# Swapping residues on a nanobody against ribose-5-phosphate isomerase B

Target, bacterial ribose-5-phosphate isomerase B: MIALGSDHGGFALKQHIKTYLDSRGIAWKDFGCDSTESCDYPDFGAAAAKAVASGECEKGIVVCTTGIGISITANKVKGIRCALCRDVLSAELTRKHNNANMLALAGGFTGPFEAEHIVSAFLDTEFEGGRHERRVNKMMALED

Starting nanobody: EVQLVESGGGLVQAGGSLRLSCVASGIIDSLYQMAWYRQPPGNERDWVATILGDLTYYADSVKGRFTVSRDNAKNTLYLQMNSLEPEDTATYYCWDFLREIWGQGTLVTVSS

Folding the sequences together gives this model.
């Protein structure tokens, strides 16, 4: 199950991502926001992040206009490694090297078909482990 | 090369208790974020409980009855299951979030 969250600036892209996930047979849960009316990305970024941190959802995707604010919010939740990705290569590498468990997207700057490819790379790429695991452990120790 | 091995499952009457263990072997830096999941017969795997540093999280169906804990000196995750119900019958698995590995599972059967 994939956690989803957005503010109003990410709402349209989030709705498109639901359609893409449905086409893949991938279950999702939307933690808000429910409309294009103004809403505060920290509320919904944090809700999605907490679902990933607990294990209720295995990974998460969060969207605001630039993706920046909602990614910063998600990273304040213990257990979260949220990566803002603007392209397929960064989505692949953050999975391979950083073991990112959340993806942030720029709803104002990412086309829906581009987003599908970024999401596909994020969901389908495995963590490489090895020396990367040691570095991720050091990263996670900062919040302990 | 890290492996997770669950134990402590078995047959118990409704209202009873069991304690499951999940022992992590191999080169272990940390069991910082670990969870229990369960798969009822013929059903999908469901999240049960998570320990994350000092924080614990529980599925609504087990709140107040189950307690997750960890002993870092023994590299062991525990699930204390009290007030067991027939609906708790499942194979229970532990999960390591960082390493993305599953244990082998331990069967719990709750008879009415």
């Amino acid at each position: 199950m994939i956690a989803l969250g957005s503010d109003h600036g990410g709402f349209a892209l989030k709705q498109h991502i639901k359609t893409y996930l449905d086409s893949r047979g991938i279950a999702w849960k939307d933690f808000g926001c429910d409309s294009t009316e103004s809403c505060d990305y920290p509320d919904f970024g944090a809700a999605a992040a907490k679902a990933v941190a607990s294990g209720e959802c295995e990974k998460g995707i969060v969207v605001c206009t630039t993706g920046i604010g909602i990614s910063i919010t998600a990273n304040k939740v213990k257990g979260i490694r949220c990566a803002l990705c603007r392209d397929v290569l960064s989505a692949e590498l953050t999975r391979k090297h950083n073991n990112a468990n959340m993806l942030a997207l720029a709803g104002g700057f990412t086309g829906p078909f581009e987003a599908e490819h970024i999401v596909s790379a994020f969901l389908d790429t495995e963590f490489e482990g090895g020396r990367h695991e040691r570095r991720v452990n050091k990263m996670m120790a900062l919040e302990d | 090369e890290v492996q997770l091995v669950e134990s402590g499952g078995g047959l118990v009457q409704a209202g009873g208790s069991l304690r499951l263990s999940c022992v992590a072997s191999g080169i272990i830096d940390s069991l910082y974020q670990m969870a229990w999941y369960r798969q009822p017969p013929g059903n999908e795997r469901d999240w049960v409980a998570t320990i994350l540093g000092d924080l614990t999280y529980y599925a609504d169906s087990v709140k107040g009855r189950f307690t997750v804990s960890r002993d870092n000196a023994k590299n062991t995750l525990y699930l204390q299951m009290n007030s067991l119900e027939p609906e708790d019958t499942a194979t229970y698995y532990c999960w390591d979030f960082l390493r993305e590995i599953w244990g082998q599972g331990t069967l719990v059967t709750v008879s009415s």

The site included a helix end and adjoining loop (target A53 to E56), a loop at K78 and G79, and a mostly helical stretch from E133 to D144. The starting binder hydrogen-bonded to the backbone of target A53, S54 and G55 through Q33, Y37, W47 and T50. Numbering is sequential along each chain, not an antibody scheme.

Nothing here was measured: every structure and outcome was a prediction.

## Round 1: D29->S and F97->A

Versus the start, D29->S with F97->A was predicted to bind far worse. In CDR1, D29 had hydrogen-bonded to target N137, while F97 in CDR3 had rested against target G55. The variant could not be placed reliably, and neither swap could be blamed alone.

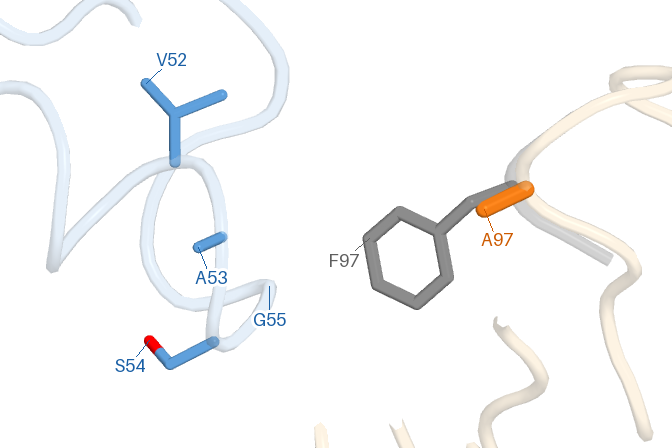
F97->A by target V52 to G55, with the old side chain gray, the new one orange and target residues blue. Here and below, any dashes link polar atoms that lie close in one sampled model; only those that persist from model to model count as bonds in the text.

## Round 2: L52->Q

With L52->Q, the modelled binder appeared to bind much less tightly. This CDR2 leucine had lain against target K78 and G79, and glutamine left the docking uncertain. A polar amide was probably a poor substitute for a hydrophobic group beside the lysine's carbon chain.

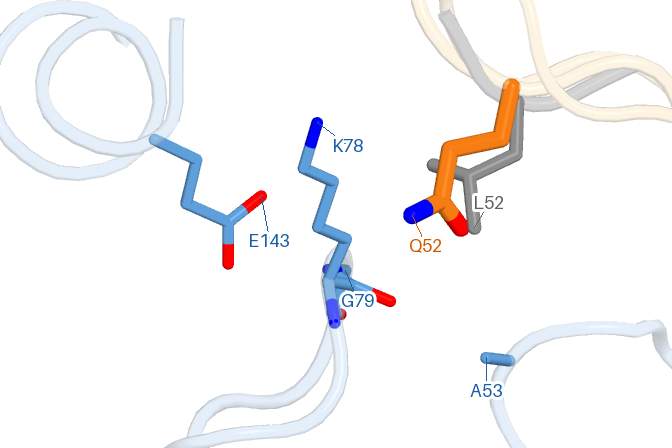
L52->Q with target A53, K78, G79 and E143.

## Round 3: T50->M and R99->G

T50->M with R99->G made predicted binding far worse. In CDR2, T50 had touched target S54 and hydrogen-bonded to its backbone, and R99 in CDR3 had formed a salt bridge with target E133. No dependable complex emerged. Methionine lacks the hydroxyl and glycine the charge, so either loss could have mattered.

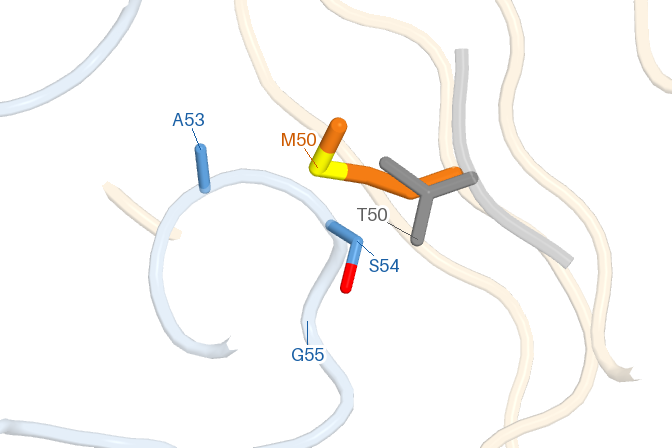
T50->M with target A53, S54 and G55.

## Round 4: L98->F and R99->L

L98->F with R99->L appeared to impair computed binding severely. In CDR3, L98 had contacted target V136, its backbone hydrogen-bonding to target N99, while binder R99 had paired with target E133. The new geometry was unresolved, leaving both added bulk and lost charge as suspects.

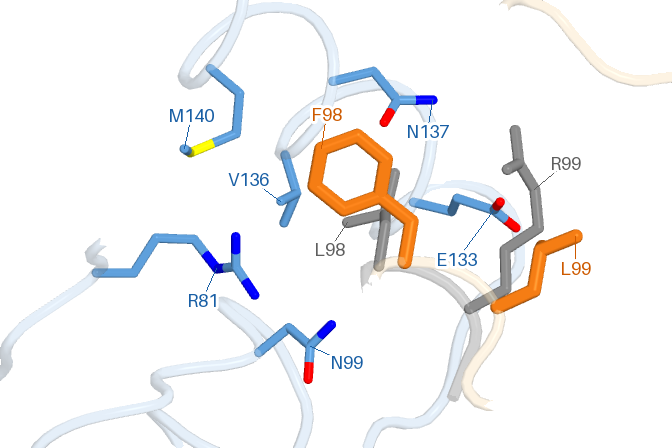
L98->F and R99->L among target residues including N99, E133 and V136.

## Round 5: Y32->F

What Y32->F produced was much weaker predicted binding. This CDR1 tyrosine had leaned on target E143 and D144 and hydrogen-bonded to E143. Phenylalanine removed only the hydroxyl, yet the binder found no convincing placement, which suggested that the hydrogen bond was an important anchor.

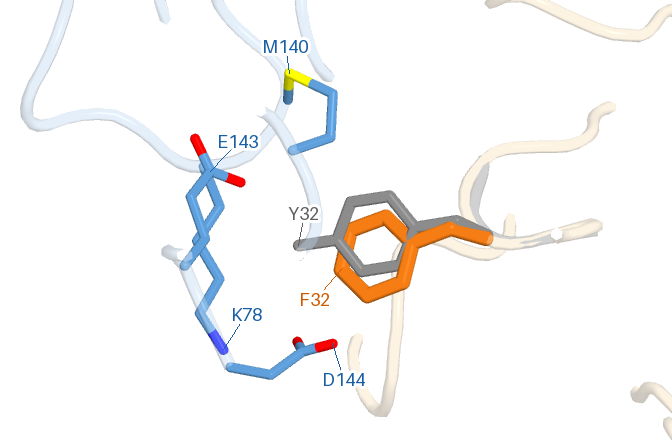
Y32->F with target K78, M140, E143 and D144.

## Round 6: L55->I and E100->M

Relative to the start, L55->I with E100->M was predicted to benefit binding, and the variant became the working design. Binder position 55, in CDR2, only grazed target K78 before and after. In CDR3, E100's salt bridges with target K59 and R95 gave way to methionine against target F127, a natural hydrophobic pairing.

Elsewhere, D29 lost its hydrogen bond to target N137, and L98 lost its contacts with target N99 and V136. With so much given up, the contacts did not readily explain the gain, and neither swap was tested alone.

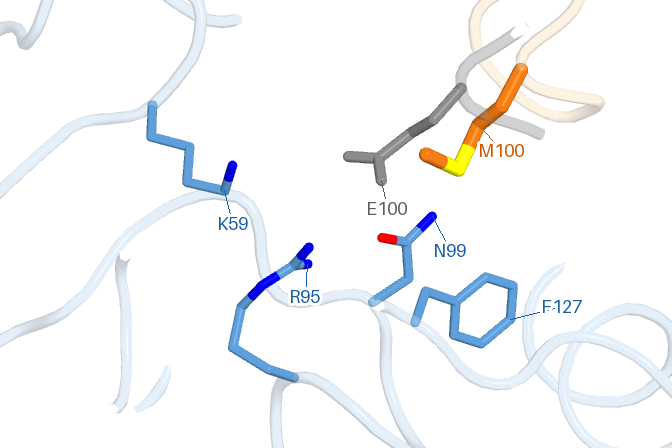
E100->M with target K59, R95, N99 and F127.

## Round 7: Y57->S and L98->E

Versus the working design, Y57->S with L98->E was expected to bind far worse. Y57 in CDR2 had covered target S54, and L98 had been brushing target R81, E133, N137 and M140. The variant's placement was unreliable. Losing the ring or bringing an acid near target E133 might each have hurt.

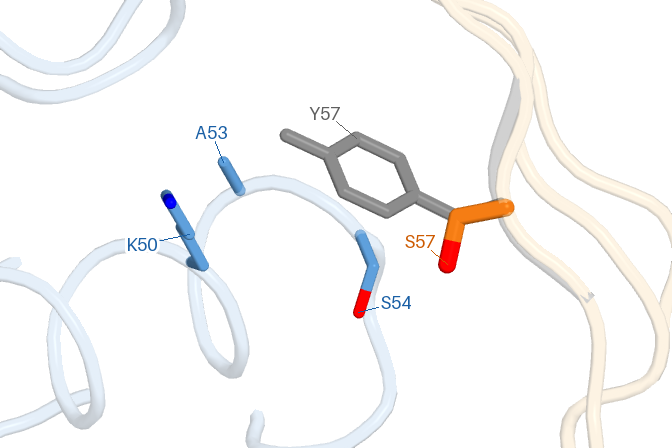
Y57->S, laid onto the earlier design's pose, with target K50, A53 and S54.

## Round 8: Y32->F and F97->Q

With Y32->F and F97->Q, the modelled binder appeared to hold the target far less tightly. Y32 had hydrogen-bonded to target E143, and F97 had lain across target S54 and G55. No new contacts could be trusted. Since Y32->F had already been costly alone, this said little about the glutamine.

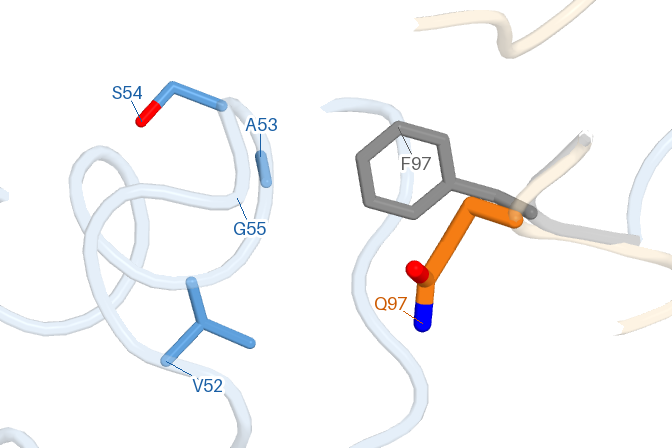
F97->Q, laid onto the earlier design's pose, with target V52 to G55.

## Round 9: F97->N

F97->N alone made predicted binding far worse. The ring over target S54 and G55 was gone, and the complex became ill-defined. Glycine leaves backbone exposed for a flat ring to lie on, a job that a small polar amide probably could not do.

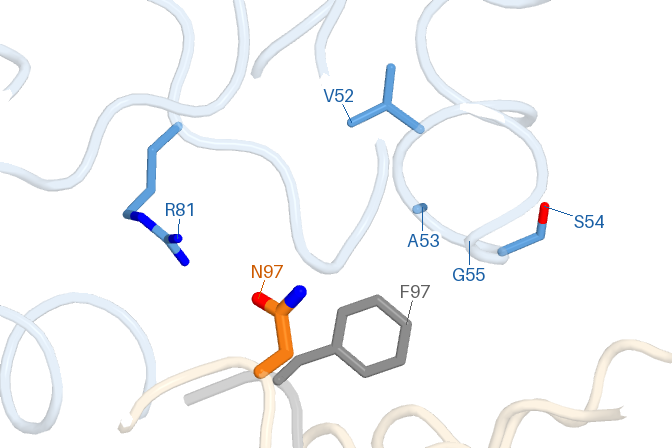
F97->N with target V52 to G55 and R81.

## Round 10: Y32->H and F97->E

Y32->H with F97->E appeared to impair computed binding greatly. The swaps replaced both the tyrosine bonded to target E143 and the ring over target G55, and no clear binding mode remained. This fitted rounds 5 and 9, though the two effects could not be separated.

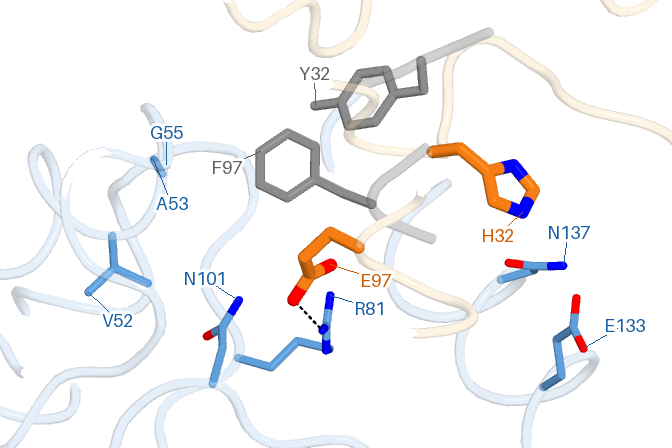
F97->E and Y32->H with target residues including G55, R81 and N137.

## Round 11: D54->W and M100->T

D54->W with M100->T produced much weaker predicted binding. Binder D54, in CDR2, had made no lasting contact, whereas M100 had sat against target F127. The variant did not dock convincingly. Tryptophan may have been too bulky, or threonine may have fitted poorly near F127.

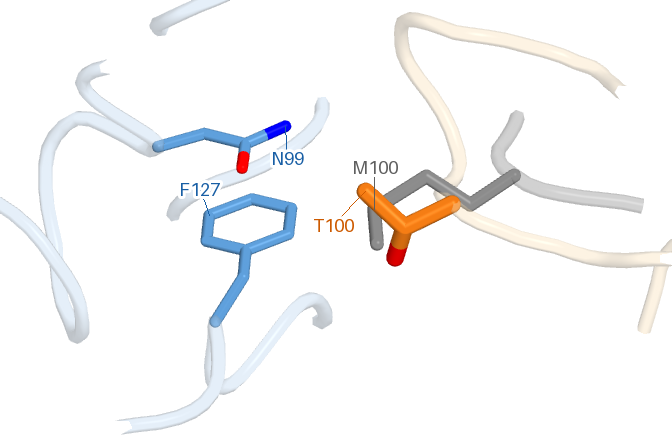
M100->T with target N99 and F127.

## Round 12: Y57->K and L98->F

Relative to the working design, Y57->K with L98->F was predicted to be highly detrimental. Y57 had rested on target S54, and L98 had lightly touched target M140 and its neighbours. Where the replacements sat was uncertain. Both positions had featured in earlier setbacks, but always in double swaps.

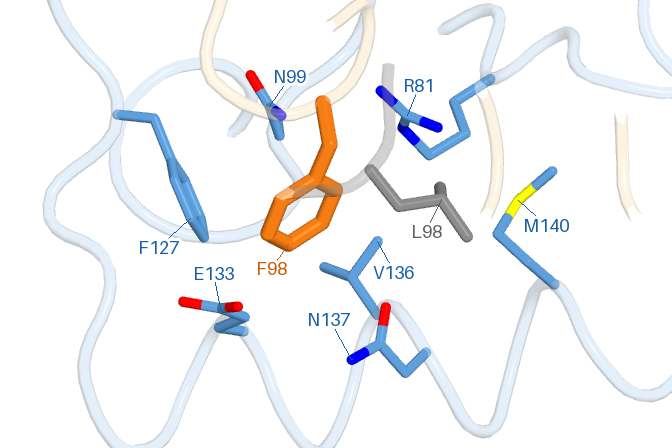
L98->F among target residues including R81, E133, N137 and M140.

## Round 13: R99->K

Versus the working design, R99->K was predicted to bind better, and it was carried forward. By this stage the arginine only skimmed target E133, whereas lysine formed a salt bridge with it. The charge was unchanged, so the shorter side chain probably positioned it better against the acid.

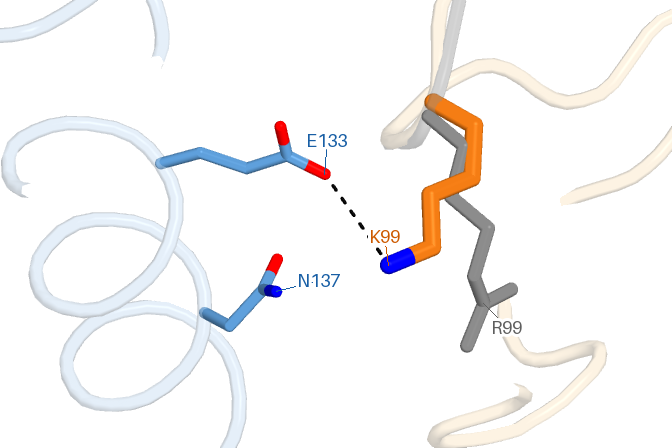
R99->K with target E133 and N137.

## Round 14: Y32->R and L98->Y

With Y32->R and L98->Y, the modelled binder appeared to bind much less tightly. Arginine formed a salt bridge with target D144, and the new tyrosine settled against target M140. However, Y32's hydrogen bond and ring contact with target E143 were lost, and the new interactions may not have made up for them.

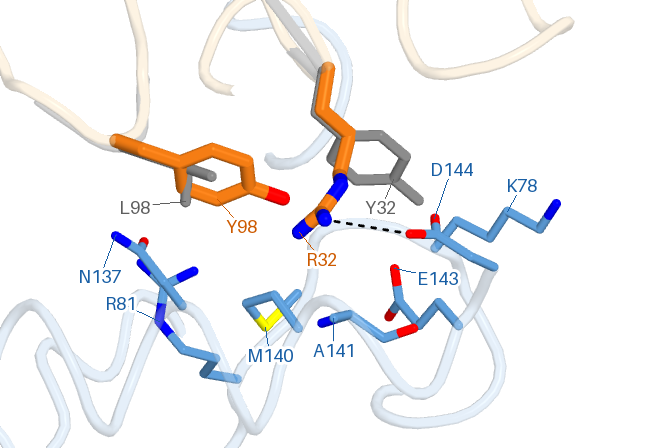
Y32->R and L98->Y with target residues including M140, E143 and D144.

## Round 15: I55->Q

I55->Q made predicted binding worse. Isoleucine had made glancing contact with target K78, while glutamine kept no consistent contact. As in round 2, a hydrophobic side chain seemed to suit this lysine's surroundings better than an amide.

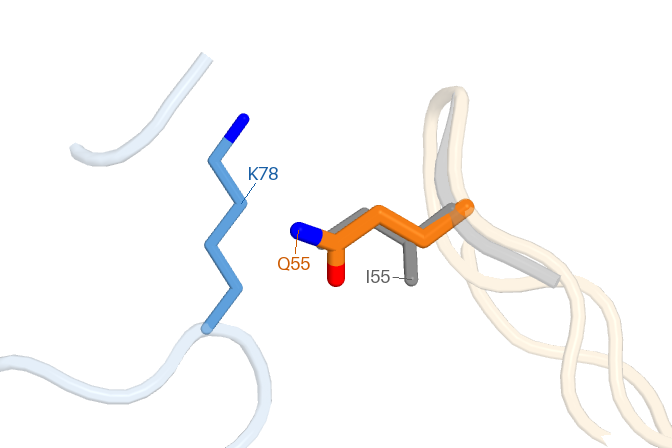
I55->Q with target K78.

## Round 16: L52->I and M100->E

L52->I with M100->E appeared to improve computed binding, and both were kept. Isoleucine retained leucine's contact with target K78 and added target A53, perhaps because it branches closer to the backbone. The restored glutamate gave up target F127 and hydrogen-bonded to target N99, without regaining its original salt bridges. Either swap could have supplied the gain.

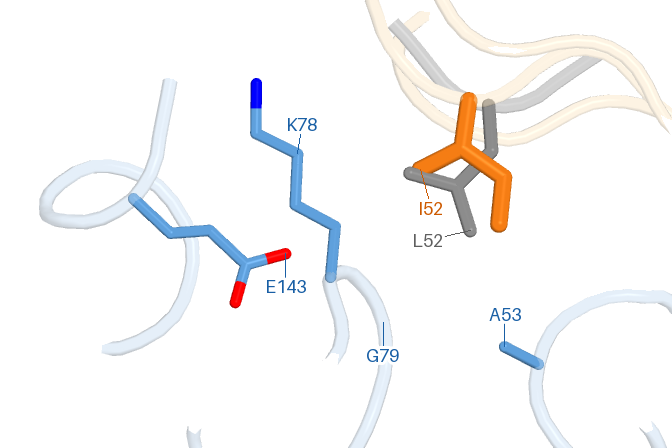
L52->I with target A53, K78, G79 and E143.

## The final design

The round 16 design was the best overall, predicted to bind far better than the start, with a confidently modelled interface. Its net changes were L52->I, L55->I and R99->K.

Final sequence: EVQLVESGGGLVQAGGSLRLSCVASGIIDSLYQMAWYRQPPGNERDWVATIIGDITYYADSVKGRFTVSRDNAKNTLYLQMNSLEPEDTATYYCWDFLKEIWGQGTLVTVSS

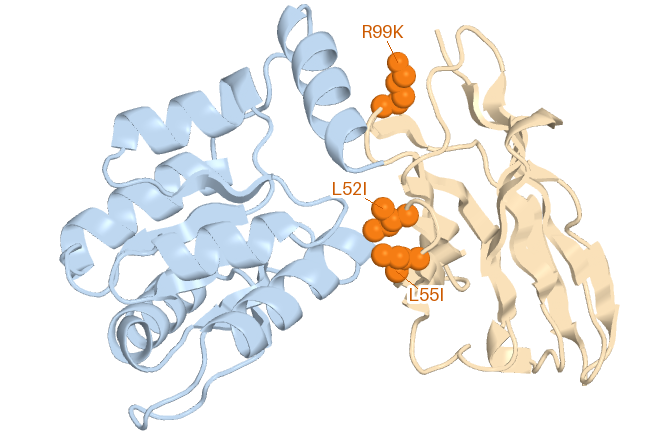
The final complex, target pale blue and binder pale orange, with side chains that differ from the start as orange spheres.

## What this target wants

The predictions favored a binder that gripped the exposed backbone of target A53 to G55. Binder Q33, Y37, W47 and T50 supplied hydrogen bonds, and the rings of W47, Y57 and F97 covered that patch. Of these, only F97 was swapped alone, and Q33, Y37 and W47 were never varied.

They also favored tyrosine at binder position 32, with its hydroxyl reaching target E143, and branched hydrophobic residues at 52 and 55 beside target K78. In CDR3, the best design had L98 against target M140 and E100 bonded to target N99. Lysine was preferred to arginine at binder position 99, although its salt bridge with target E133 was not among the final contacts.

The clearest things to avoid, by these predictions, were removing Y32's hydroxyl, trading F97's ring for a small polar group, and putting glutamine at binder position 52 or 55. Changes to T50, Y57 and L98 also fared badly, but only ever came alongside another swap.